# Antibody side chains on an amylase-domain surface

The target is the Alpha-amylase SusG-like C-terminal domain-containing protein from Alkalibacterium sp. 20.

Target sequence: MRKEHDILVKGSFKLTLPDDPQIFAYERELDNEKWTVIANLSDTEQARSIHNTAVQALISNYDKKEYDLADLKLKPYEAFVFRNE

Starting antibody Fv, heavy and light chains: VH: QVQLVQSGAEVKKPGASVKVSCKASGYTLSISLVSWVRQAPGQGIEWMGWILLGFDFANYAQKVQGRVTMTTDRSTSTAYMDLRSLRSDDTAVYYCARKFLLSPDKPDRKPGQEVWGQGTTVTVSS VL: DVVMTQSPLSLPVTLGQPASISCRSSQSLLASDGNNVLNWFQQRPGQSPRRLIYKASNRVSGVPDRFSGSGSGTDFTLKISRVEAEDVGFYYCMQSLQLTRTFGGGTKVEIK

The two are predicted to dock like this:
Amino acid sequence: MRKEHDILVKGSFKLTLPDDPQIFAYERELDNEKWTVIANLSDTEQARSIHNTAVQALISNYDKKEYDLADLKLKPYEAFVFRNE
Amino acid sequence: QVQLVQSGAEVKKPGASVKVSCKASGYTLSISLVSWVRQAPGQGIEWMGWILLGFDFANYAQKVQGRVTMTTDRSTSTAYMDLRSLRSDDTAVYYCARKFLLSPDKPDRKPGQEVWGQGTTVTVSS
Amino acid sequence: DVVMTQSPLSLPVTLGQPASISCRSSQSLLASDGNNVLNWFQQRPGQSPRRLIYKASNRVSGVPDRFSGSGSGTDFTLKISRVEAEDVGFYYCMQSLQLTRTFGGGTKVEIK
């Protein structure tokens, strides 16, 4: 509980999609661990191609285990977190 | 049983500023979208903007652009709306509404679940 | 900004009878995913607004089934099949297709 909360709110962060008005994405780094958060801030389904890889979700508000960043589809307000390699 | 508690009523003179707070009770950490609206007496609802709690990433309605600043304090789960250069037509009830995206300490919360604050009356008079 | 126009402004209704509220947008609210991004809100006297309907026709959890939404493109309707005393208040449509949300001017529902 506290460990997951710390990396979400502490440490440095960097926006990875700063010009996207509907998909908010950022990296957060704490103690040499790097996480990425991606969220759909809109009332519509959104589709993006970000990287040619799939990732394992550490946290997902739709309880998904895996996301394909090459063919990312997010329902309204869908958000997830994954650990960077 | 999450509630949003807003700060108390304010009486201001033209040209002053007001800062309204909106705190989620019983809550330590979240990523959520906080919207602000206002309602002038006898009138409809006007959207003012939103901010992503946990980040200073905001979008403002054009009508209030340049006079409003929205901020957050993630350690207290509180959002703020600061409106400057007040005019008499800023007299309104100001509401916050919160959509929860990620709530690690509340795993049963549904995506996009929405809660409203009780409102804050701001009166601007000379 | 998308302009939202509601009618009527005031709607006196006999208890137990249907009510119908119209909302028109200045632009189509049909998103590329096939959904119309139109919301309906209720504001009872002295209370905060409450969302009733999203995506034109979907009821929010806990909203009674006497409330229904319909419409597409630029023309939308909220219906209350049998008005109850607790339904008194103001009703607003709101588009959330655009980042800048906009509300209709409101419709006052009252029992006559």
């Amino acid at each position: 509980m506290r460990k997951e909360h710390d990396i979400l709110v502490k440490g440095s962060f960097k926006l990875t999609l700063p010009d996207d008005p509907q998909i908010f994405a950022y990296e957060r780094e704490l103690d040499n661990e790097k996480w990425t958060v991606i969220a759909n801030l809109s009332d519509t389904e959104q589709a993006r191609s970000i990287h040619n890889t799939a990732v394992q979700a550490l946290i997902s508000n739709y309880d998904k285990k895996e996301y394909d960043l090459a063919d990312l589809k997010l329902k309204p307000y869908e958000a997830f977190v994954f650990r960077n390699e | 049983q999450v509630q949003l508690v807003q700060s108390g009523a304010e009486v201001k003179k033209p040209g002053a500023s007001v800062k309204v707070s909106c705190k989620a009770s019983g809550y330590t950490l979240s990523i959520s979208l906080v919207s602000w609206v206002r309602q002038a007496p006898g009138q409809g609802i006007e959207w003012m903007g939103w901010i992503l709690l946990g980040f200073d990433f905001a979008n403002y309605a054009q009508k209030v652009q340049g006079r409003v600043t929205m901020t957050t304090d993630r350690s207290t789960s509180t959002a703020y709306m600061d409106l400057r250069s007040l005019r008499s037509d800023d007299t309104a009830v100001y509401y916050c509404a919160r959509k929860f995206l990620l709530s690690p300490d509340k795993p049963d919360r549904k995506p996009g679940q929405e809660v409203w604050g009780q409102g804050t009356t701001v009166t601007v008079s000379s | 900004d998308v302009v939202m126009t509601q009618s009527p402004l005031s709607l006196p209704v006999t208890l137990g009878q249907p009510a119908s509220i119209s909302c028109r947008s200045s632009q189509s609210l049909l998103a590329s995913d096939g959904n119309n991004v139109l919301n309906w809100f209720q504001q009872r006297p002295g209370q905060s607004p409450r969302r009733l309907i999203y995506k034109a026709s979907n009821r929010v959890s806990g909203v009674p089934d006497r409330f229904s939404g319909s419409g597409s493109g630029t023309d939308f309707t909220l219906k209350i099949s049998r008005v109850e005393a607790e339904d008194v208040g103001f009703y607003y449509c709101m588009q959330s297709l655009q980042l800048t949300r906009t509300f209709g001017g409101g419709t006052k529902v009252e029992i006559k």

Every structure and every effect described here is computed, scored at the predicted binding interface, and none is measured. Residues are numbered sequentially along each chain.

## CDR-H1, CDR-H2 and the middle of CDR-H3

In comparison to the baseline, which is the starting design, the binder carrying heavy-chain L29M + L52I shows no change in predicted affinity. In CDR-H1, Leu29 touches the target's His5 and Val9, and Met29 keeps only Val9. In CDR-H2, Leu52 rests on the target's Phe24, and Ile52 adds Leu41. Both replacements stay greasy and similar in size, which probably explains the small effect. The baseline stays.

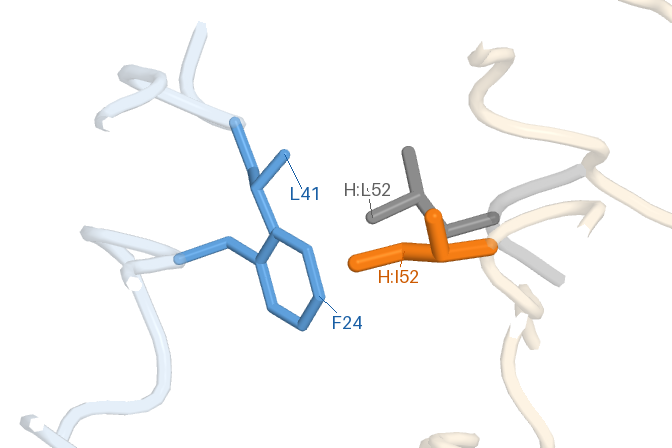
Heavy-chain L52I near target residues Phe24 and Leu41, with the old side chain in gray, the new one in orange and the target's residues in blue. In every panel, a dashed line is a polar contact in that particular model; the discussion ignores those that don't recur across predictions.

Scoring of heavy-chain L102Y + light-chain R101K places the mutant level with the baseline, as a prediction. Heavy-chain Leu102, in CDR-H3, sits against the target's Ala79; Tyr102 reaches Leu8 and Ile59 instead. Light-chain Arg101 is only marginally near the target, and Lys101 makes no lasting contact. One set of greasy neighbors seems to stand in for another. The baseline is unchanged.

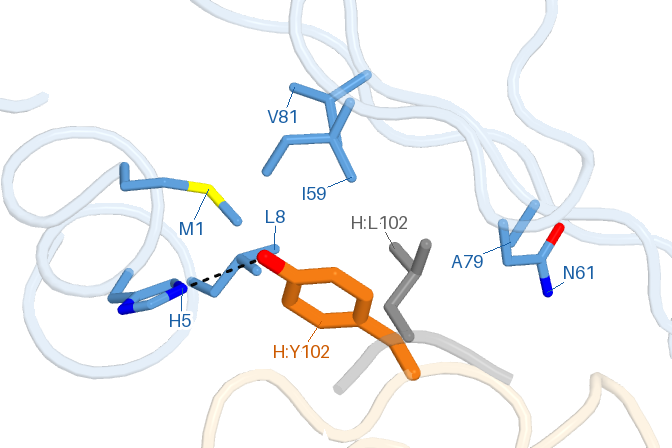
Heavy-chain L102Y among target residues Leu8, Ile59, Asn61 and Ala79.

For heavy-chain L102F + P111A, the predicted effect is unfavorable for binding. Phe102 still covers the target's Ala79 and adds Val81, while Ala111 keeps the contacts of Pro111 with Asn61 and Tyr62. Nothing in these contacts explains the loss. The baseline stays.

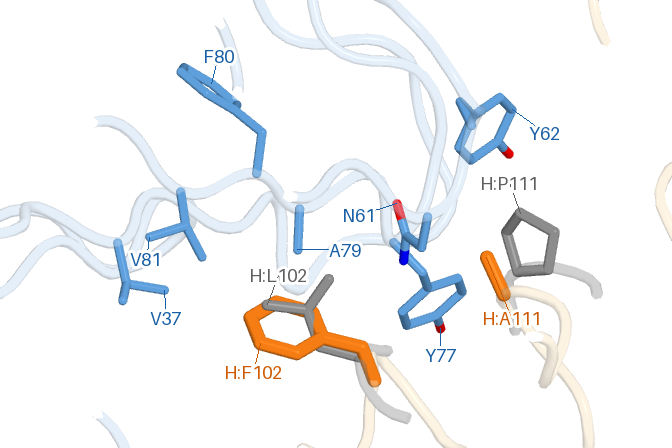
Heavy-chain L102F and P111A near target residues Asn61, Tyr62, Ala79 and Val81.

In the heavy-chain L33P + L52H + L101D mutant, recognition of the target is predicted to be much poorer than in the baseline. The whole binding pose shifts. Leu101 normally forms a backbone hydrogen bond to the target's Asn61, and Asp101 has no steady contact. His52 loses Phe24, Pro33 settles on Tyr77, and the unedited Phe55 leaves Phe13 and Phe24. Placing polar or charged groups on a largely greasy surface may contribute, but the three edits cannot be separated. The baseline stays.

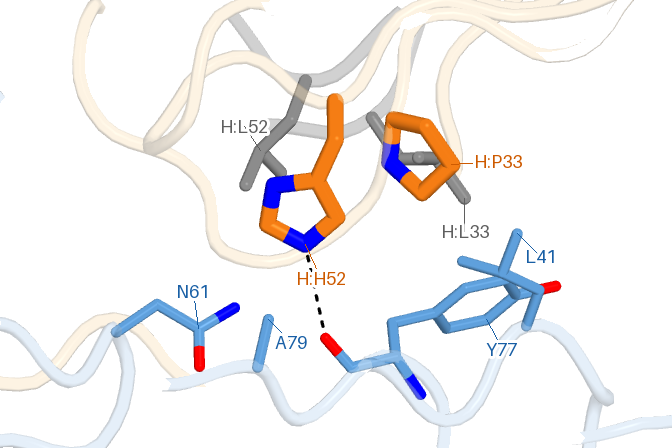
Heavy-chain L33P and L52H near target residues Leu41, Asn61, Tyr77 and Ala79, with the old binder laid onto the new pose.

In comparison to the baseline, the binder carrying heavy-chain L102V + D105R shows a loss of predicted affinity. Val102 trades the target's Ala79 for Ile59. Asp105 is only marginally near His5, and Arg105 finds no steady partner. Heavy-chain Leu33 and light-chain Arg101 both gain contacts with Tyr77, so the contact list does not account for the loss. The baseline stays.

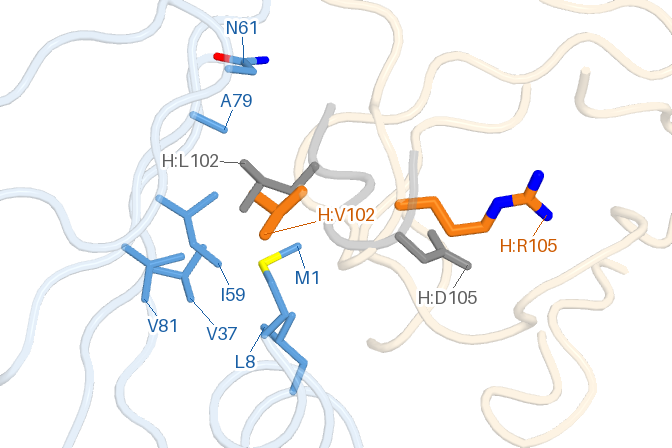
Heavy-chain L102V and D105R near target residues Leu8, Ile59, Asn61 and Ala79.

## The CDR-H2 tip, the base of CDR-H3 and the light-chain edge

Scoring of heavy-chain F55N + L101I with light-chain R101F places the mutant level with the baseline, again as a prediction. At the CDR-H2 tip, Asn55 still touches the target's Phe13, Phe24 and Tyr26, as Phe55 does. Ile101 keeps the backbone hydrogen bond to Asn61, while light-chain Phe101 makes no steady contact. A new backbone hydrogen bond from heavy-chain Gly54 to the target's Arg28 may help offset the lost aromatic ring. The baseline stays.

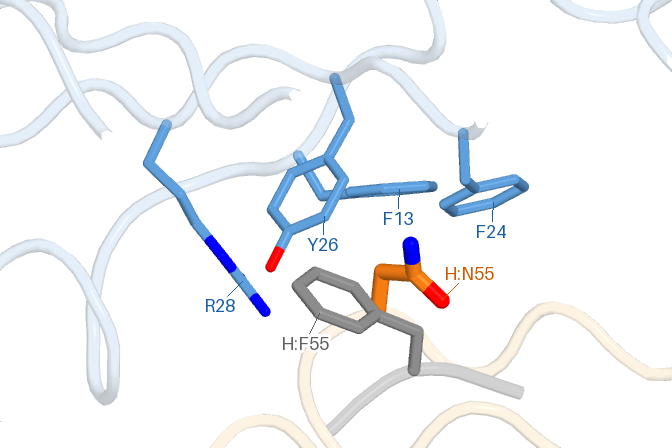
Heavy-chain F55N against target residues Phe13, Phe24, Tyr26 and Arg28.

For heavy-chain L101I + light-chain S96A, the predicted effect is unfavorable for binding. Ile101 keeps its backbone hydrogen bond to the target's Asn61 and adds contact with Tyr77. Light-chain Ser96, in CDR-L3, hydrogen-bonds to Asp43; Ala96 merely grazes it. Alanine's side chain cannot hydrogen-bond, a likely contributor to the loss. The baseline stays.

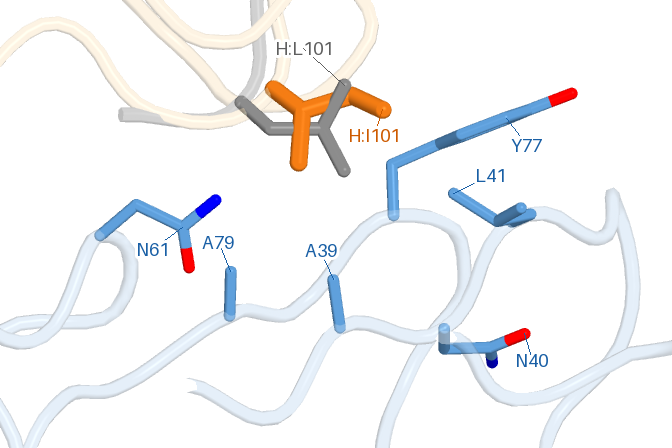
Heavy-chain L101I near target residues Leu41, Asn61 and Tyr77.

In the heavy-chain L102I + light-chain L99M mutant, recognition of the target is predicted to equal that of the baseline. Ile102 keeps Ala79 and adds Ile59, while light-chain Met99 keeps Pro21 and adds Gln22. Both replacements preserve greasy character, which plausibly keeps the balance. The baseline stays.

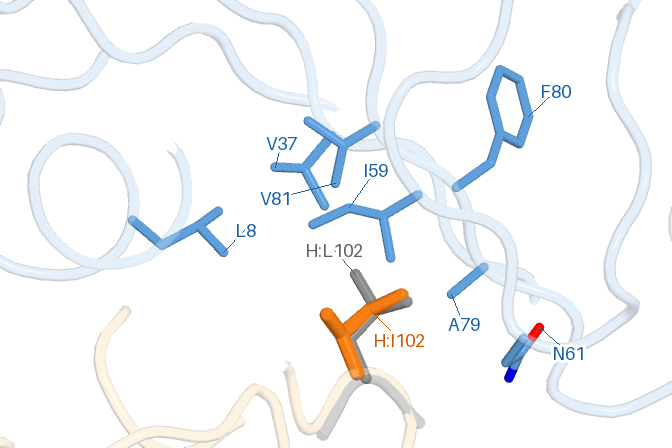
Heavy-chain L102I near target residues Ile59, Asn61, Ala79 and Val81.

In comparison to the baseline, the binder carrying heavy-chain L101D + light-chain K55R shows a large loss of predicted affinity, and its pose shifts. Asp101 lacks the backbone hydrogen bond to the target's Asn61. Light-chain Arg55 gains a side-chain hydrogen bond to the backbone of Asp43, yet heavy-chain Phe55 leaves Phe13 and Phe24. A negative charge seems ill-suited to position 101, though K55R is a second variable. The baseline stays.

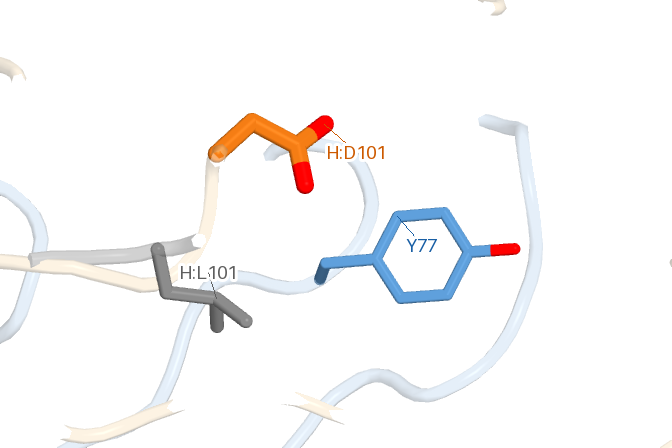
Heavy-chain L101D near target residue Tyr77, with the old binder laid onto the new pose.

Scoring of heavy-chain L29E + P104F with light-chain S96Q places the mutant far below the baseline, as a prediction. Glu29 keeps Val9 but loses His5. Phe104, in CDR-H3, keeps Leu8 and trades His5 for Ile59. Light-chain Gln96 gives up the hydrogen bond to Asp43 for one to Tyr77. The charge of Glu29 beside greasy Val9 is one possible cause, but the contacts do not single out an edit. The baseline stays.

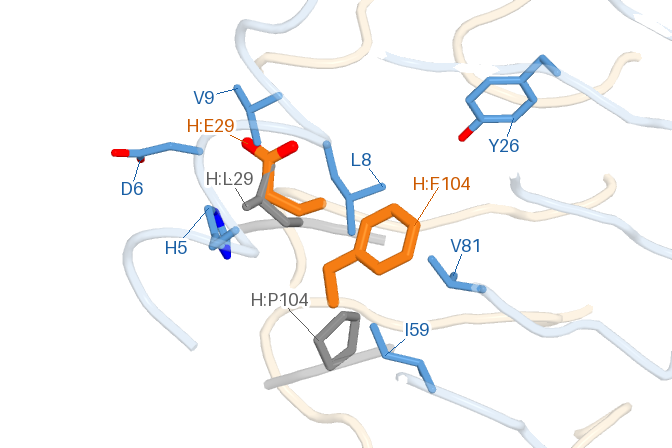
Heavy-chain L29E and P104F near target residues His5, Leu8, Val9 and Ile59.

For heavy-chain L29P + L102Y, the predicted effect is strongly unfavorable for binding. The pose shifts: Pro29 has no steady contact, Tyr102 trades the target's Ala79 for Asn61, and Phe55 swaps Phe13 and Phe24 for Val37 and Val81. Losing the greasy Leu29 contacts may matter, but L102Y changes at the same time. The baseline stays.

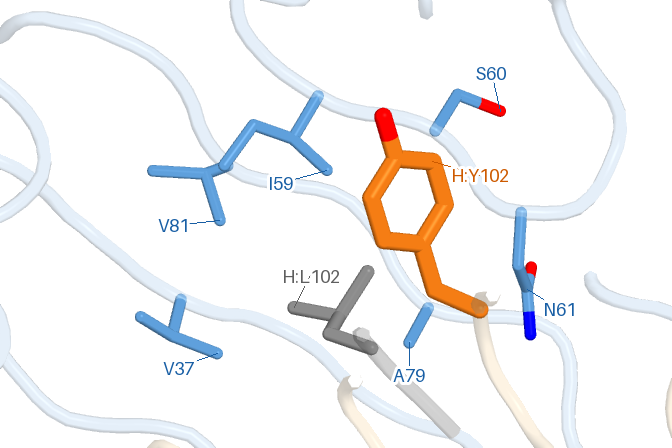
Heavy-chain L102Y near target residues Ile59, Asn61, Ala79 and Val81.

## Lys57, the CDR-H3 aromatics and their neighbors

In the heavy-chain F57K + L101I mutant, recognition of the target is predicted to improve over the baseline. In CDR-H2, Phe57 touches the target's Phe24 and Leu41. Lys57 keeps both, adds Pro21, and forms a side-chain hydrogen bond to the backbone of Asp20. Ile101 keeps its bond to Asn61 and adds Leu41 and Tyr77. Lysine's long carbon chain and charged end probably suit this mixed greasy and polar spot. Both edits carry forward as the new baseline.

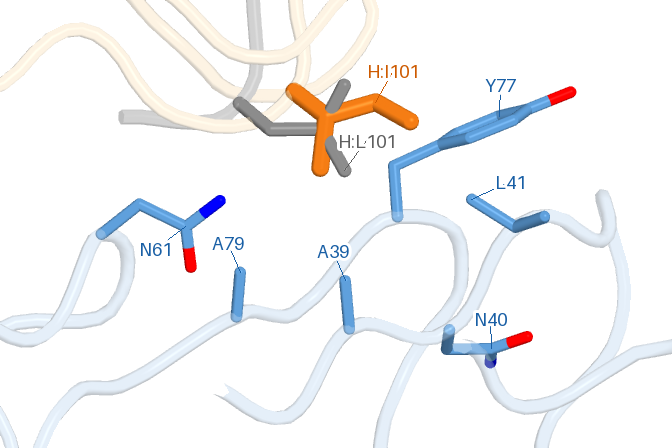
Heavy-chain L101I near target residues Leu41, Asn61 and Tyr77.

In comparison to this baseline, the binder carrying heavy-chain P104F + D105N + G112F shows a gain in predicted affinity. Pro104 contacts Leu8 and Ile59 and has a backbone hydrogen bond to His5. Phe104 gives up that bond but covers Leu8, Val37, Ile59 and Val81. Phe112 reaches Asn61, Tyr62 and Tyr77, where Gly112 is only marginal; Asn105 has no steady contact. The two large aromatic rings likely bury more greasy surface. All three edits carry forward.

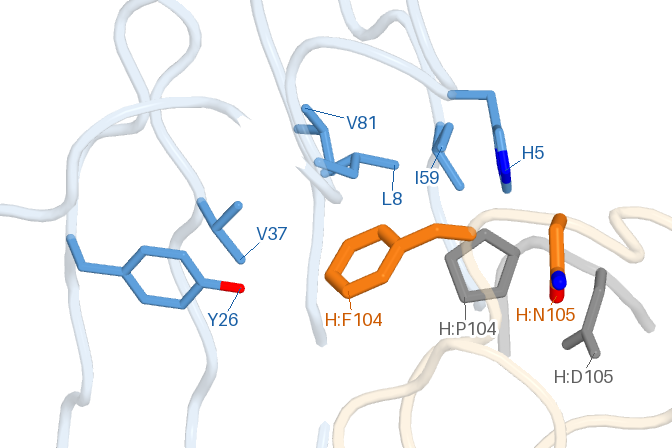
Heavy-chain P104F and D105N near target residues Leu8, Val37, Ile59 and Val81.

Scoring of heavy-chain L52F + L102Y places the mutant far below the baseline, as a prediction. Phe52 keeps Leu41 but trades Phe24 for Tyr77, and Tyr102 loses Ala79. The pose shifts, Phe55 leaves Phe13, and Lys57 loses its hydrogen bond to Asp20's backbone. The added bulk may not fit here. The baseline stays.

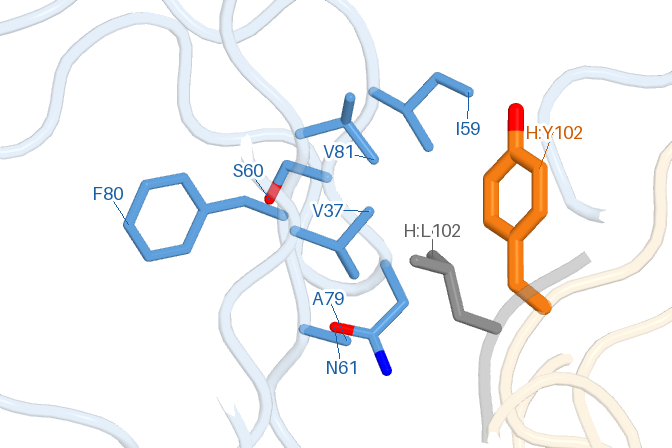
Heavy-chain L102Y near target residues Ile59, Ser60, Asn61 and Ala79.

For heavy-chain L33A with light-chain S96E + L99P, the predicted effect is strongly unfavorable for binding. In the baseline, Leu33 sits marginally near Leu41 and Tyr77, Ser96 hydrogen-bonds to Asp43, and Leu99 covers Pro21, Gln22 and Ser42. The mutant's placement is too uncertain to read new contacts. Glu96 would bring a negative charge towards Asp43, a plausible source of repulsion. The baseline stays.

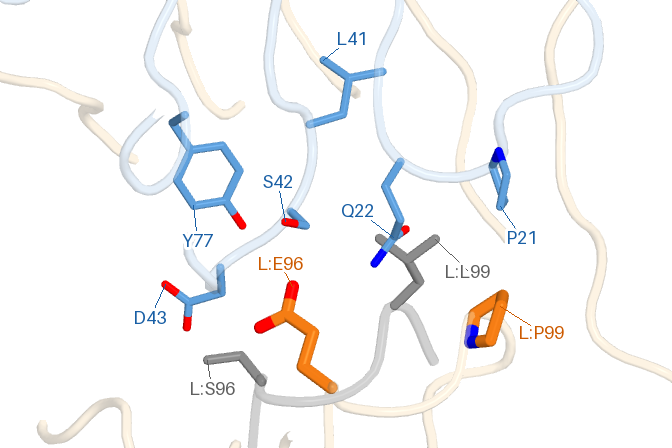
Light-chain S96E and L99P near target residues Pro21, Gln22, Ser42 and Asp43.

## CDR-H1 and the surrounding contacts

In the heavy-chain L33Y + light-chain V37H mutant, recognition of the target is predicted to be poorer than in the baseline. Tyr33 settles on Tyr77, and light-chain His37 adds hydrogen bonds to Asp43 and contact with Thr44. These are gains on paper, so the contacts leave the loss unexplained. The baseline stays.

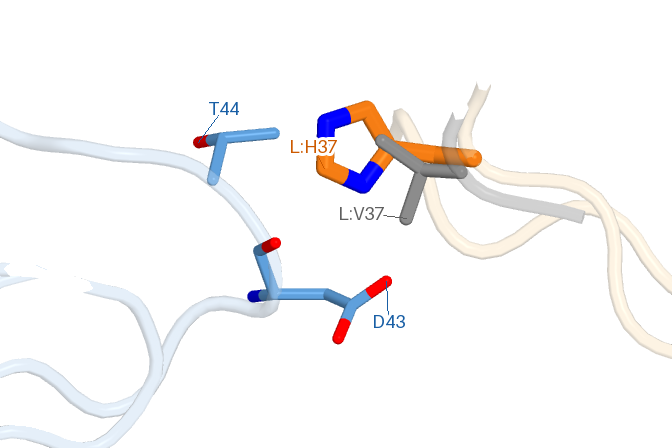
Light-chain V37H near target residues Asp43 and Thr44.

In comparison to the baseline, the binder carrying heavy-chain S30G + I31L shows a gain in predicted affinity. Neither Ser30 nor Gly30 has a steady contact, and residue 31 stays at the margin of Tyr26, Val37 and Ala39, with Leu31 also nearing Ala79. Unedited Leu102 gains Ser60. These small changes hardly explain the gain. Both edits carry forward.

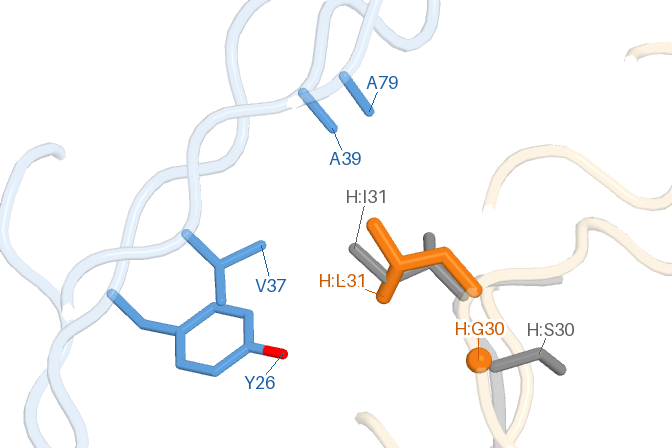
Heavy-chain S30G and I31L near target residues Tyr26, Val37, Ala39 and Ala79.

Scoring of heavy-chain L52T + L102F with light-chain R101K places the mutant below the baseline, as a prediction. Thr52 keeps Phe24 but loses Leu41. Phe102 adds Val37 and Val81 but loses Ser60, and light-chain Lys101 lacks Arg101's hydrogen bond to Tyr77. Threonine's smaller, more polar side chain may cover the greasy patch less well. The baseline stays.

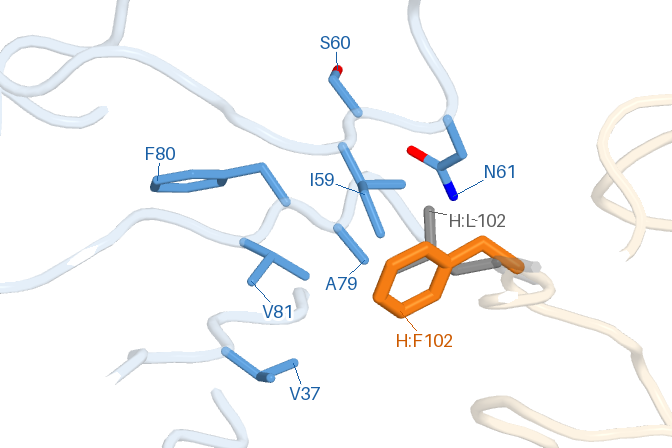
Heavy-chain L102F near target residues Val37, Ile59, Ala79 and Val81.

## The complete interface

The best design overall is therefore the S30G + I31L mutant, which also carries F57K, L101I, P104F, D105N and G112F, all in the heavy chain. It is predicted to bind far better than the starting design.

Final design, heavy and light chains: VH: QVQLVQSGAEVKKPGASVKVSCKASGYTLGLSLVSWVRQAPGQGIEWMGWILLGFDKANYAQKVQGRVTMTTDRSTSTAYMDLRSLRSDDTAVYYCARKFILSFNKPDRKPFQEVWGQGTTVTVSS VL: DVVMTQSPLSLPVTLGQPASISCRSSQSLLASDGNNVLNWFQQRPGQSPRRLIYKASNRVSGVPDRFSGSGSGTDFTLKISRVEAEDVGFYYCMQSLQLTRTFGGGTKVEIK

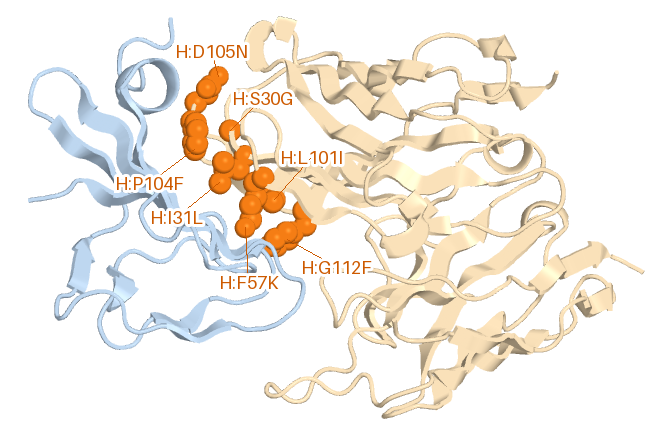
The whole final complex, with the target in pale blue, the binder in pale orange and the changed side chains as orange spheres.

## What this target wants from a binder

The predictions favor a greasy heavy-chain core. Leu52 covers Phe24 and Leu41; isoleucine is tolerated there, while histidine, phenylalanine and threonine appear only in losing combinations. Leu102 serves Ile59 and Ala79, and no replacement tried improves on it, though isoleucine holds level. Position 101 suits isoleucine, and aspartate is best avoided: both mutants carrying it lose heavily.

Around this core, the predictions favor lysine at 57, to combine greasy contact with a hydrogen bond to Asp20's backbone, and phenylalanine at 104 and 112. Those gains come from combined edits, and P104F also appears in a losing mutant, so its value may depend on its surroundings.

On the light chain, a small hydrogen-bonding serine at 96 suits Asp43; alanine, glutamine and glutamate all appear in losing combinations. Leu99 can become methionine without predicted loss, whereas proline appears only in a failing combination. At heavy-chain position 29, methionine is tolerated, but glutamate and proline accompany large losses. Added contacts alone are not a reliable guide: several mutants gain them and still fall behind.